Interviewer: The target is a transcriptional regulator from Burkholderiaceae, possibly a single domain of it: MDLDTYLSQVGALTVAELRARMATFGYKVKSDAQLRQWRHRYAGRLPSPENCRGLELATGGVVTRQAMRPDDWHLIWPELADAPSTDAKEAA

The starting design is a 64-residue minibinder: SAEAPEIEMDSLKQDISESDSVTFLENLLEEVQGFAKRNGEENPNIQKLLASVRRKIAEVKAAQ

Backbone model:
């Protein structure tokens, strides 16, 4: 799910709450405006690979790295490209 | 939390005030419209926020 769809849902975090939650995971977003720029893809702005992970953690896995970087996620995280249903096969 | 809507309105006010981009301000208008649906479209403070983003859009367009 992308960030705008996530934040538009009933009961979703506010932008300010999501930014605060990212900080609790160690991902400091510069401002609420920065998060809004990612939300709206303003001027082609996307979160860095590090902040994509922060968004994923802060949303409990709902905002995915693939959704936030649709054009290059497979270059950054090639392991996700080879992961049909068996990617979670690690039995440990 | 009970303070989360108030904090979000202040966040939106700041971003509206600091933007000179019609495209970004139109995105903020959509956010404020969604905020109004979730928090009460009749709320006079939310109606003031809606008016302020529309006014900022008009001001920025007039300055182009």
């Amino acid at each position: 799910m992308d960030l705008d769809t996530y934040l538009s849902q009933v009961g979703a975090l506010t932008v300010a709450e999501l930014r605060a939650r990212m900080a609790t995971f160690g991902y400091k977003v510069k401002s609420d405006a920065q998060l809004r720029q990612w939300r709206h893809r303003y001027a082609g702005r996307l979160p860095s690979p590090e902040n994509c992970r922060g968004l994923e953690l802060a949303t409990g896995g709902v905002v995915t790295r693939q959704a936030m970087r649709p054009d290059d996620w497979h270059l950054i995280w090639p392991e996700l490209a080879d992961a049909p249903s068996t990617d979670a096969k690690e039995a440990a | 939390s009970a303070e989360a809507p108030e904090i979000e309105m202040d966040s939106l006010k700041q971003d509206i005030s600091e933007s000179d981009s019609v495209t970004f301000l139109e995105n903020l208008l959509e956010e404020v419209q969604g905020f109004a649906k979730r928090n009460g479209e009749e709320n006079p403070n939310i109606q003031k926020l809606l008016a302020s983003v529309r006014r900022k859009i008009a001001e920025v367009k007039a300055a182009q």

Where do they meet?

Designer: Mainly around the target's R36, which forms salt bridges with binder E8 and D15 in helix 1 and E31 in helix 2. Target T14, V15 and A16 lie to one side, and R39, H40 and Y42 to the other. All the structures and binding outcomes here are computed predictions, not measurements.

Interviewer: The first step changes E to Q at position 8, S to D at 11, L to Y at 12 and E to D at 31. All four original residues touch target R36. Does binding survive intact?

Designer: No, it is predicted to weaken sharply, and no reliable pose emerges. Disturbing so many partners of one arginine probably matters, but no single mutation can be blamed.

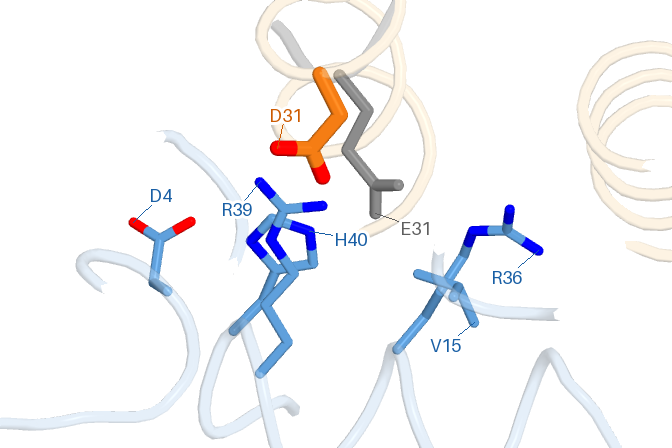
E to D at position 31, overlaid on the earlier pose near target R36, R39 and H40, with the old side chain gray, the new one orange and the target blue. Throughout, dashed lines are the polar contacts of just the one model drawn; the discussion ignores those that don't recur across predictions.

Interviewer: Take E to Y at position 8 alone. Besides its salt bridge, the glutamate rests on target T14 and hydrogen-bonds to the backbone of V15 and A16. Improvement or liability?

Designer: A major predicted liability, leaving the binder's placement uncertain. A bulky, neutral ring probably cannot replace a carboxylate that serves both backbone and arginine.

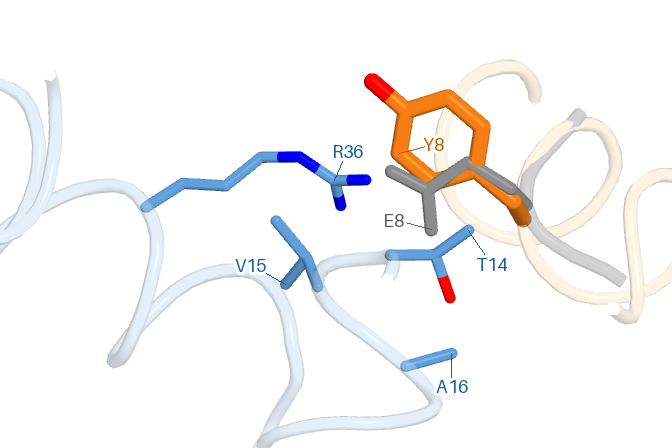
E to Y at position 8, overlaid on the earlier pose near target T14, V15, A16 and R36.

Interviewer: Say whether L to A at position 12 hurts or helps. The leucine lies against target R36.

Designer: It hurts predicted binding, and the pose becomes doubtful. Arginine has a nonpolar stem, which alanine may be too small to support.

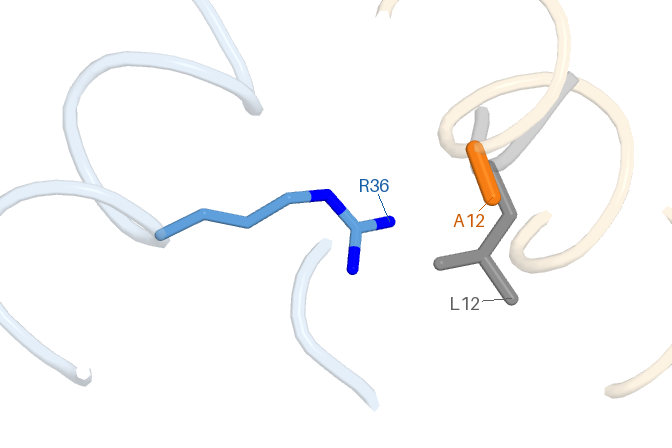
L to A at position 12, beside target R36.

Interviewer: In helix 3, the serine at position 52 has no consistent target contact. Does binding survive S to A there?

Designer: Yes, and the predicted improvement is large, so this becomes the best design so far. Alanine makes no consistent contact either, so the interface doesn't explain it. Alanine favors helices and may steady the binder's fold.

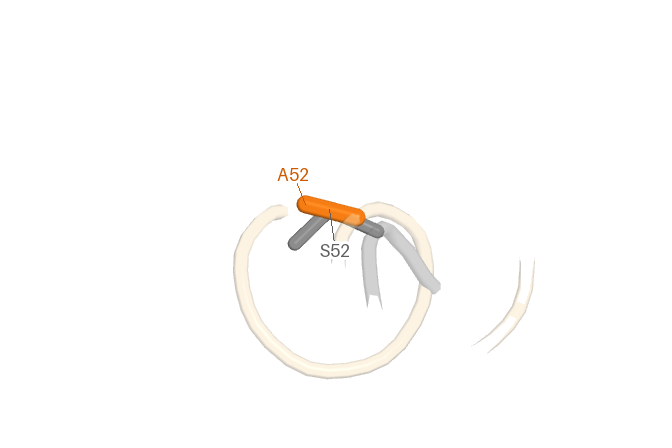
S to A at position 52, with no target residue close enough to draw.

Interviewer: Next come A to K at position 4, E to M at 8, D to Q at 15 and R to H at 38. A4 touches target E17, both acids pair with R36, and R38 grazes target L7 through V10. Improvement or liability?

Designer: A severe liability in the prediction, with no dependable pose. Removing two acids from around R36 is a plausible cause, though the mutations can't be separated.

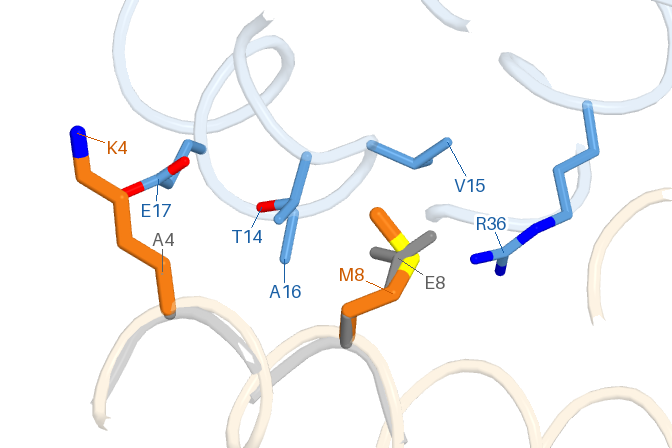
E to M at position 8 and A to K at 4, overlaid on the earlier pose near target T14, V15, A16, E17 and R36.

Interviewer: Binder E31 forms salt bridges with target R36 and R39 and a hydrogen bond with H40. Does E to Y at position 31 hurt or help?

Designer: It hurts predicted binding badly, and the binder finds no convincing position. Tyrosine can hydrogen-bond, but it lacks the negative charge those arginines probably need.

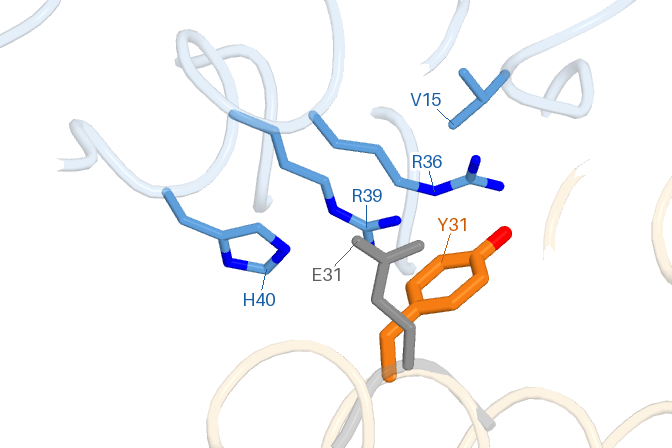
E to Y at position 31, overlaid on the earlier pose near target R36, R39 and H40.

Interviewer: Does binding survive E to N at position 31, which puts a small amide in place of that same acid?

Designer: No, it is predicted to weaken. The binder adopts a different pose, with N31 hydrogen-bonding to the backbone of target L75 and I76 and resting on P78. That suggests polarity alone can't hold the original site.

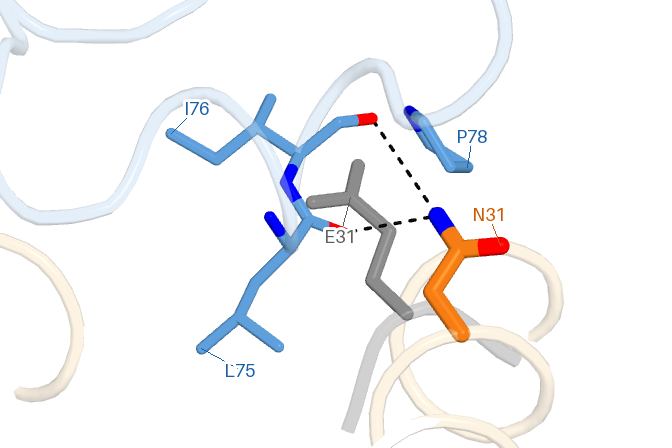
E to N at position 31, with the old binder overlaid on the new pose near target L75, I76 and P78.

Interviewer: What about E to L at position 8, where the glutamate links target T14, V15 and R36? Improvement or liability?

Designer: A large predicted liability, without a trustworthy pose. Leucine offers packing but no hydrogen bond or salt bridge, so packing seems insufficient here.

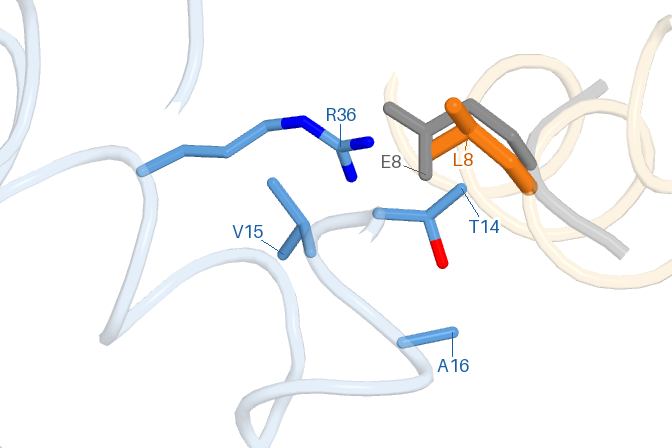
E to L at position 8, overlaid on the earlier pose near target T14, V15, A16 and R36.

Interviewer: Now A to P at position 4, N to D at 27, E to D at 31 and R to F at 38. A4 meets target E17, N27 meets H40, E31 bridges the arginines, and R38 brushes L7 through V10. Hurts or helps?

Designer: The set hurts greatly in the prediction, and the pose is unresolved. Aspartate at 31 may fall short of the arginines, but any of the other mutations could contribute.

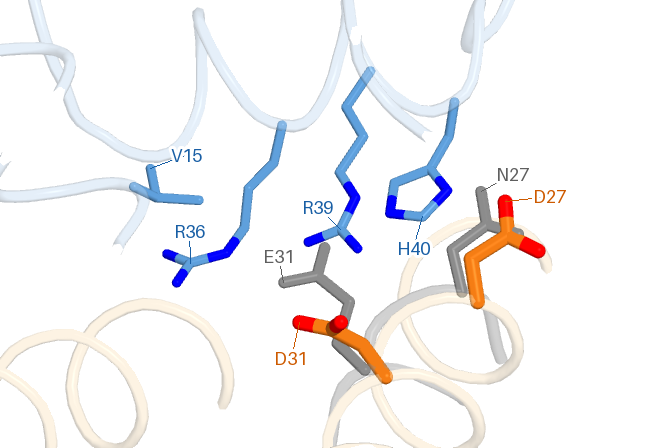
E to D at position 31 and N to D at 27, overlaid on the earlier pose near target R36, R39 and H40.

Interviewer: Does binding survive N to F at position 27 alone? The asparagine sits against target H40.

Designer: Yes, and predicted binding improves greatly, making this the best design so far, with A52 retained. F27 touches the same histidine, and its broad, nonpolar ring probably covers it better.

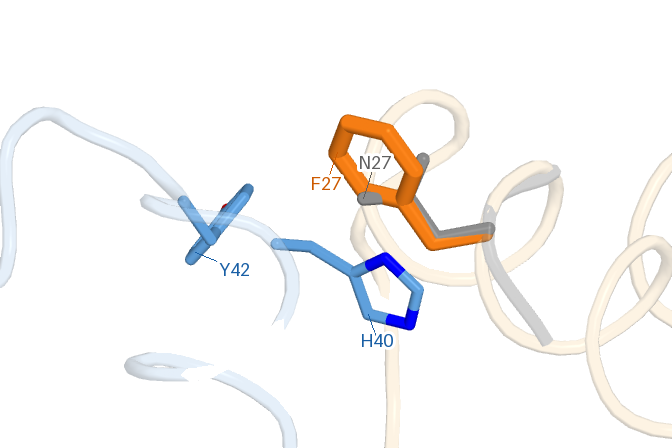
N to F at position 27, beside target H40 and Y42.

Interviewer: This step combines E to D at position 8, F to L at 24, F to L at 27 and E to L at 31. The glutamates pair with target R36, F24 lies against R36, Q37 and Y42, and F27 against H40. Improvement or liability?

Designer: A heavy predicted liability, with no credible pose. Both rings go, one acid shortens and another disappears, so the cost can't be assigned to one change.

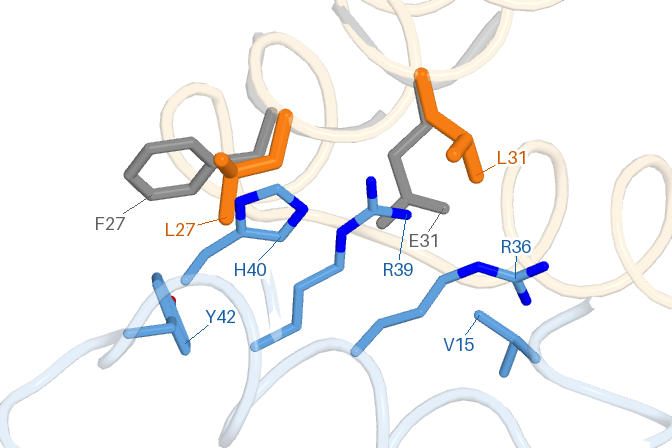
E to L at position 31 and F to L at 27, overlaid on the earlier pose near target R36, R39, H40 and Y42.

Interviewer: Say whether F to H at position 27, the ring facing target H40, hurts or helps.

Designer: It hurts predicted binding a great deal. H27 still touches H40, so the contacts alone don't explain it. Since phenylalanine also beats asparagine, this spot seems to prefer a nonpolar surface.

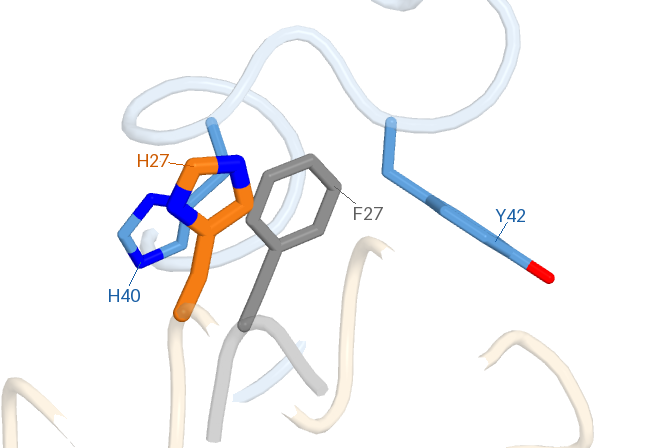
F to H at position 27, beside target H40 and Y42.

Interviewer: Binder E8 currently engages target T14, V15, A16 and R36. Does binding survive E to D at position 8 by itself?

Designer: No, it falls steeply in the prediction, and the placement is unreliable. The charge is unchanged but the side chain is one carbon shorter, so reach probably matters too.

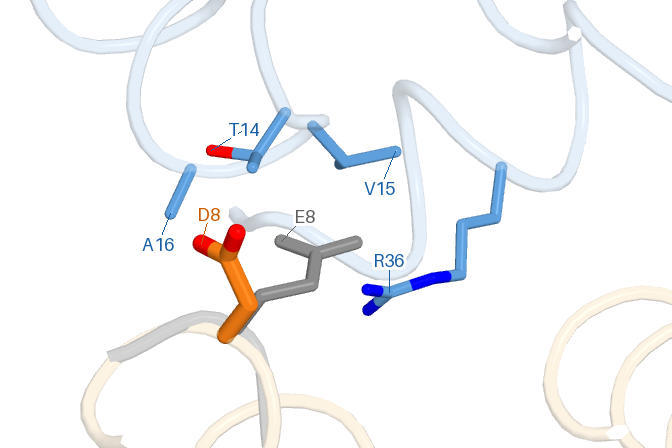
E to D at position 8, overlaid on the earlier pose near target T14, V15, A16 and R36.

Interviewer: Is F to K at position 24 an improvement or a liability? That ring nestles against target R36, Q37 and Y42.

Designer: A large predicted liability. K24 keeps only Y42 of those partners and comes near the target's positive R45. Binder D15 also gains packing on R36 but loses its hydrogen bond to A33. Lost ring packing and charge repulsion are the likely costs.

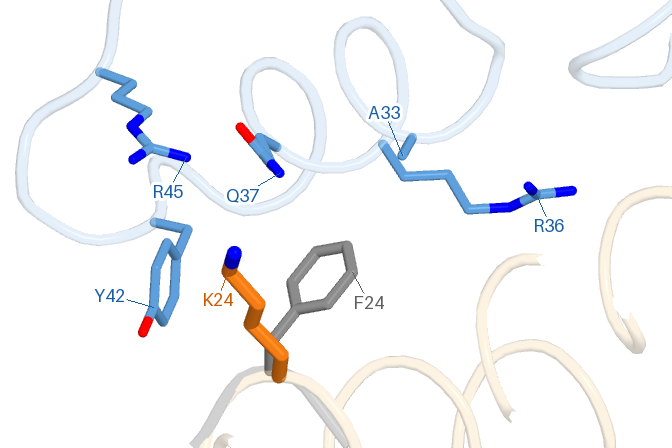
F to K at position 24, among target A33, R36, Q37, Y42 and R45.

Interviewer: Binder D15 touches target A33, hydrogen-bonds to its backbone and pairs with R36. Does D to R at position 15 hurt or help?

Designer: It hurts severely in the prediction, leaving no settled pose. Arginine would probably repel R36, and it cannot accept that hydrogen bond.

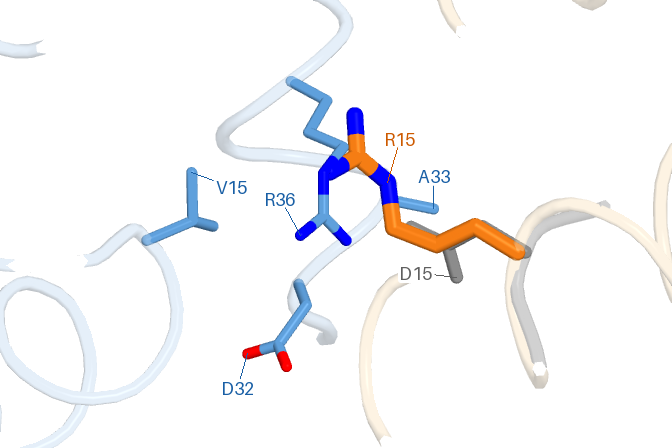
D to R at position 15, overlaid on the earlier pose near target D32, A33 and R36.

Interviewer: Consider D to Q at position 10, E to K at 26, R to E at 38 and N to D at 43. R38 skims target L7 and S8, and the others have no regular contact. Does binding survive?

Designer: Yes, and it is predicted to improve, so all four carry forward into the best design so far. E38 hydrogen-bonds to the backbone of target G11, while the others still make no regular contact. That bond may help, but this step doesn't isolate it.

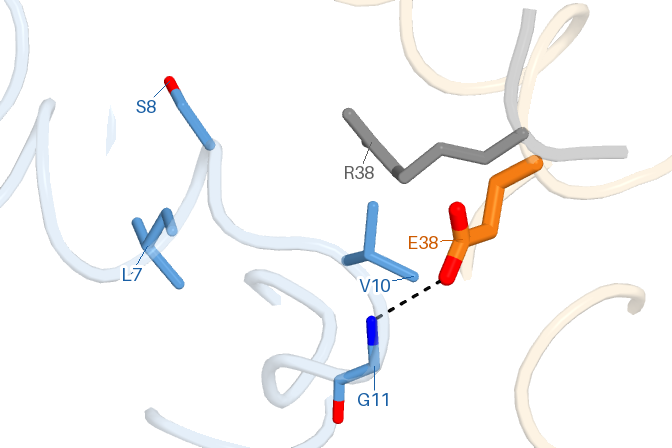
R to E at position 38, near target L7, S8, V10 and G11.

Interviewer: And E to K at position 31, the acid among target R36, R39 and H40? Improvement or liability?

Designer: A serious predicted liability, with no clear pose. Lysine probably turns attraction to the arginines into repulsion.

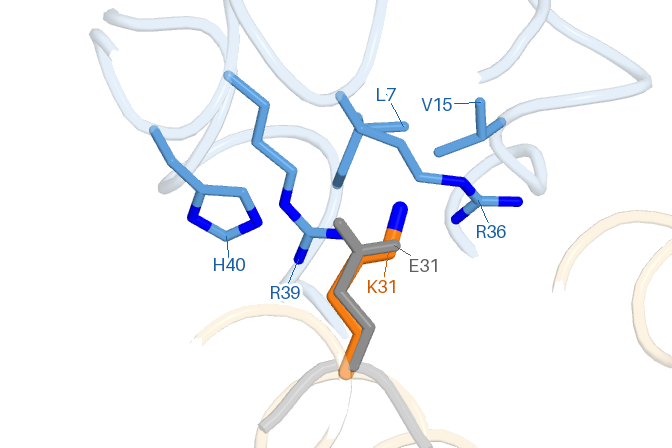
E to K at position 31, overlaid on the earlier pose near target R36, R39 and H40.

Interviewer: Say whether this hurts or helps: E to P at position 8, L to K at 12, L to R at 28 and E to M at 31. The glutamates pair with target R36, L12 leans on it, and L28 only grazes it.

Designer: It hurts predicted binding greatly, and no firm pose appears. Acids near R36 vanish, positive charges arrive, and proline may disturb helix 1. Their separate effects are unknown.

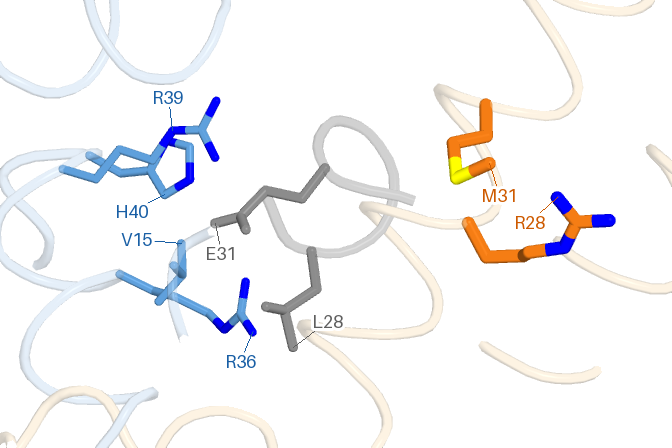
E to M at position 31 and L to R at 28, overlaid on the earlier pose near target R36, R39 and H40.

Interviewer: Which design is best overall?

Designer: The one carrying Q10, K26, F27, E38, D43 and A52, predicted to bind far better than the start, with a confidently modelled interface: SAEAPEIEMQSLKQDISESDSVTFLKFLLEEVQGFAKENGEEDPNIQKLLAAVRRKIAEVKAAQ

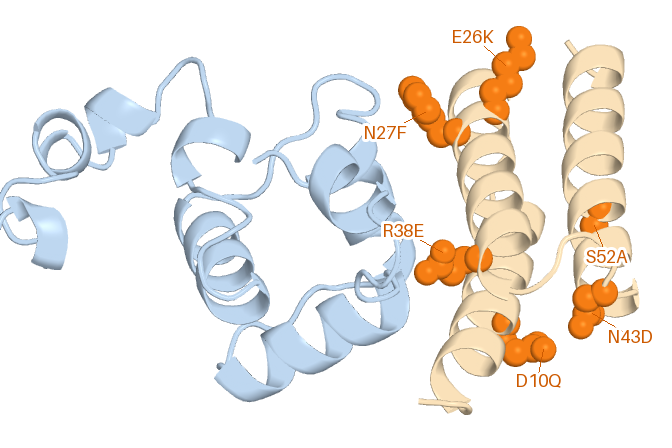
The final complex, with the target pale blue, the binder pale orange and the side chains that differ from the start as orange spheres.

Interviewer: What does this target want from a binder?

Designer: The predictions favor acids around target R36: glutamate at binder position 8, aspartate at 15, and glutamate at 31, which also reaches R39 and H40. They favor nonpolar packing alongside, with leucine at 12 against R36, phenylalanine at 24 against R36, Q37 and Y42, and phenylalanine at 27 against H40. Alanine at 52 helps from outside the interface, while the case for glutamate at 38 is less certain.

They disfavor neutral replacements at 8 or 31, a shorter acid at 8, a tiny side chain at 12, a polar one at 27, and positive charge at 15, 24 or 31, facing the target's arginines.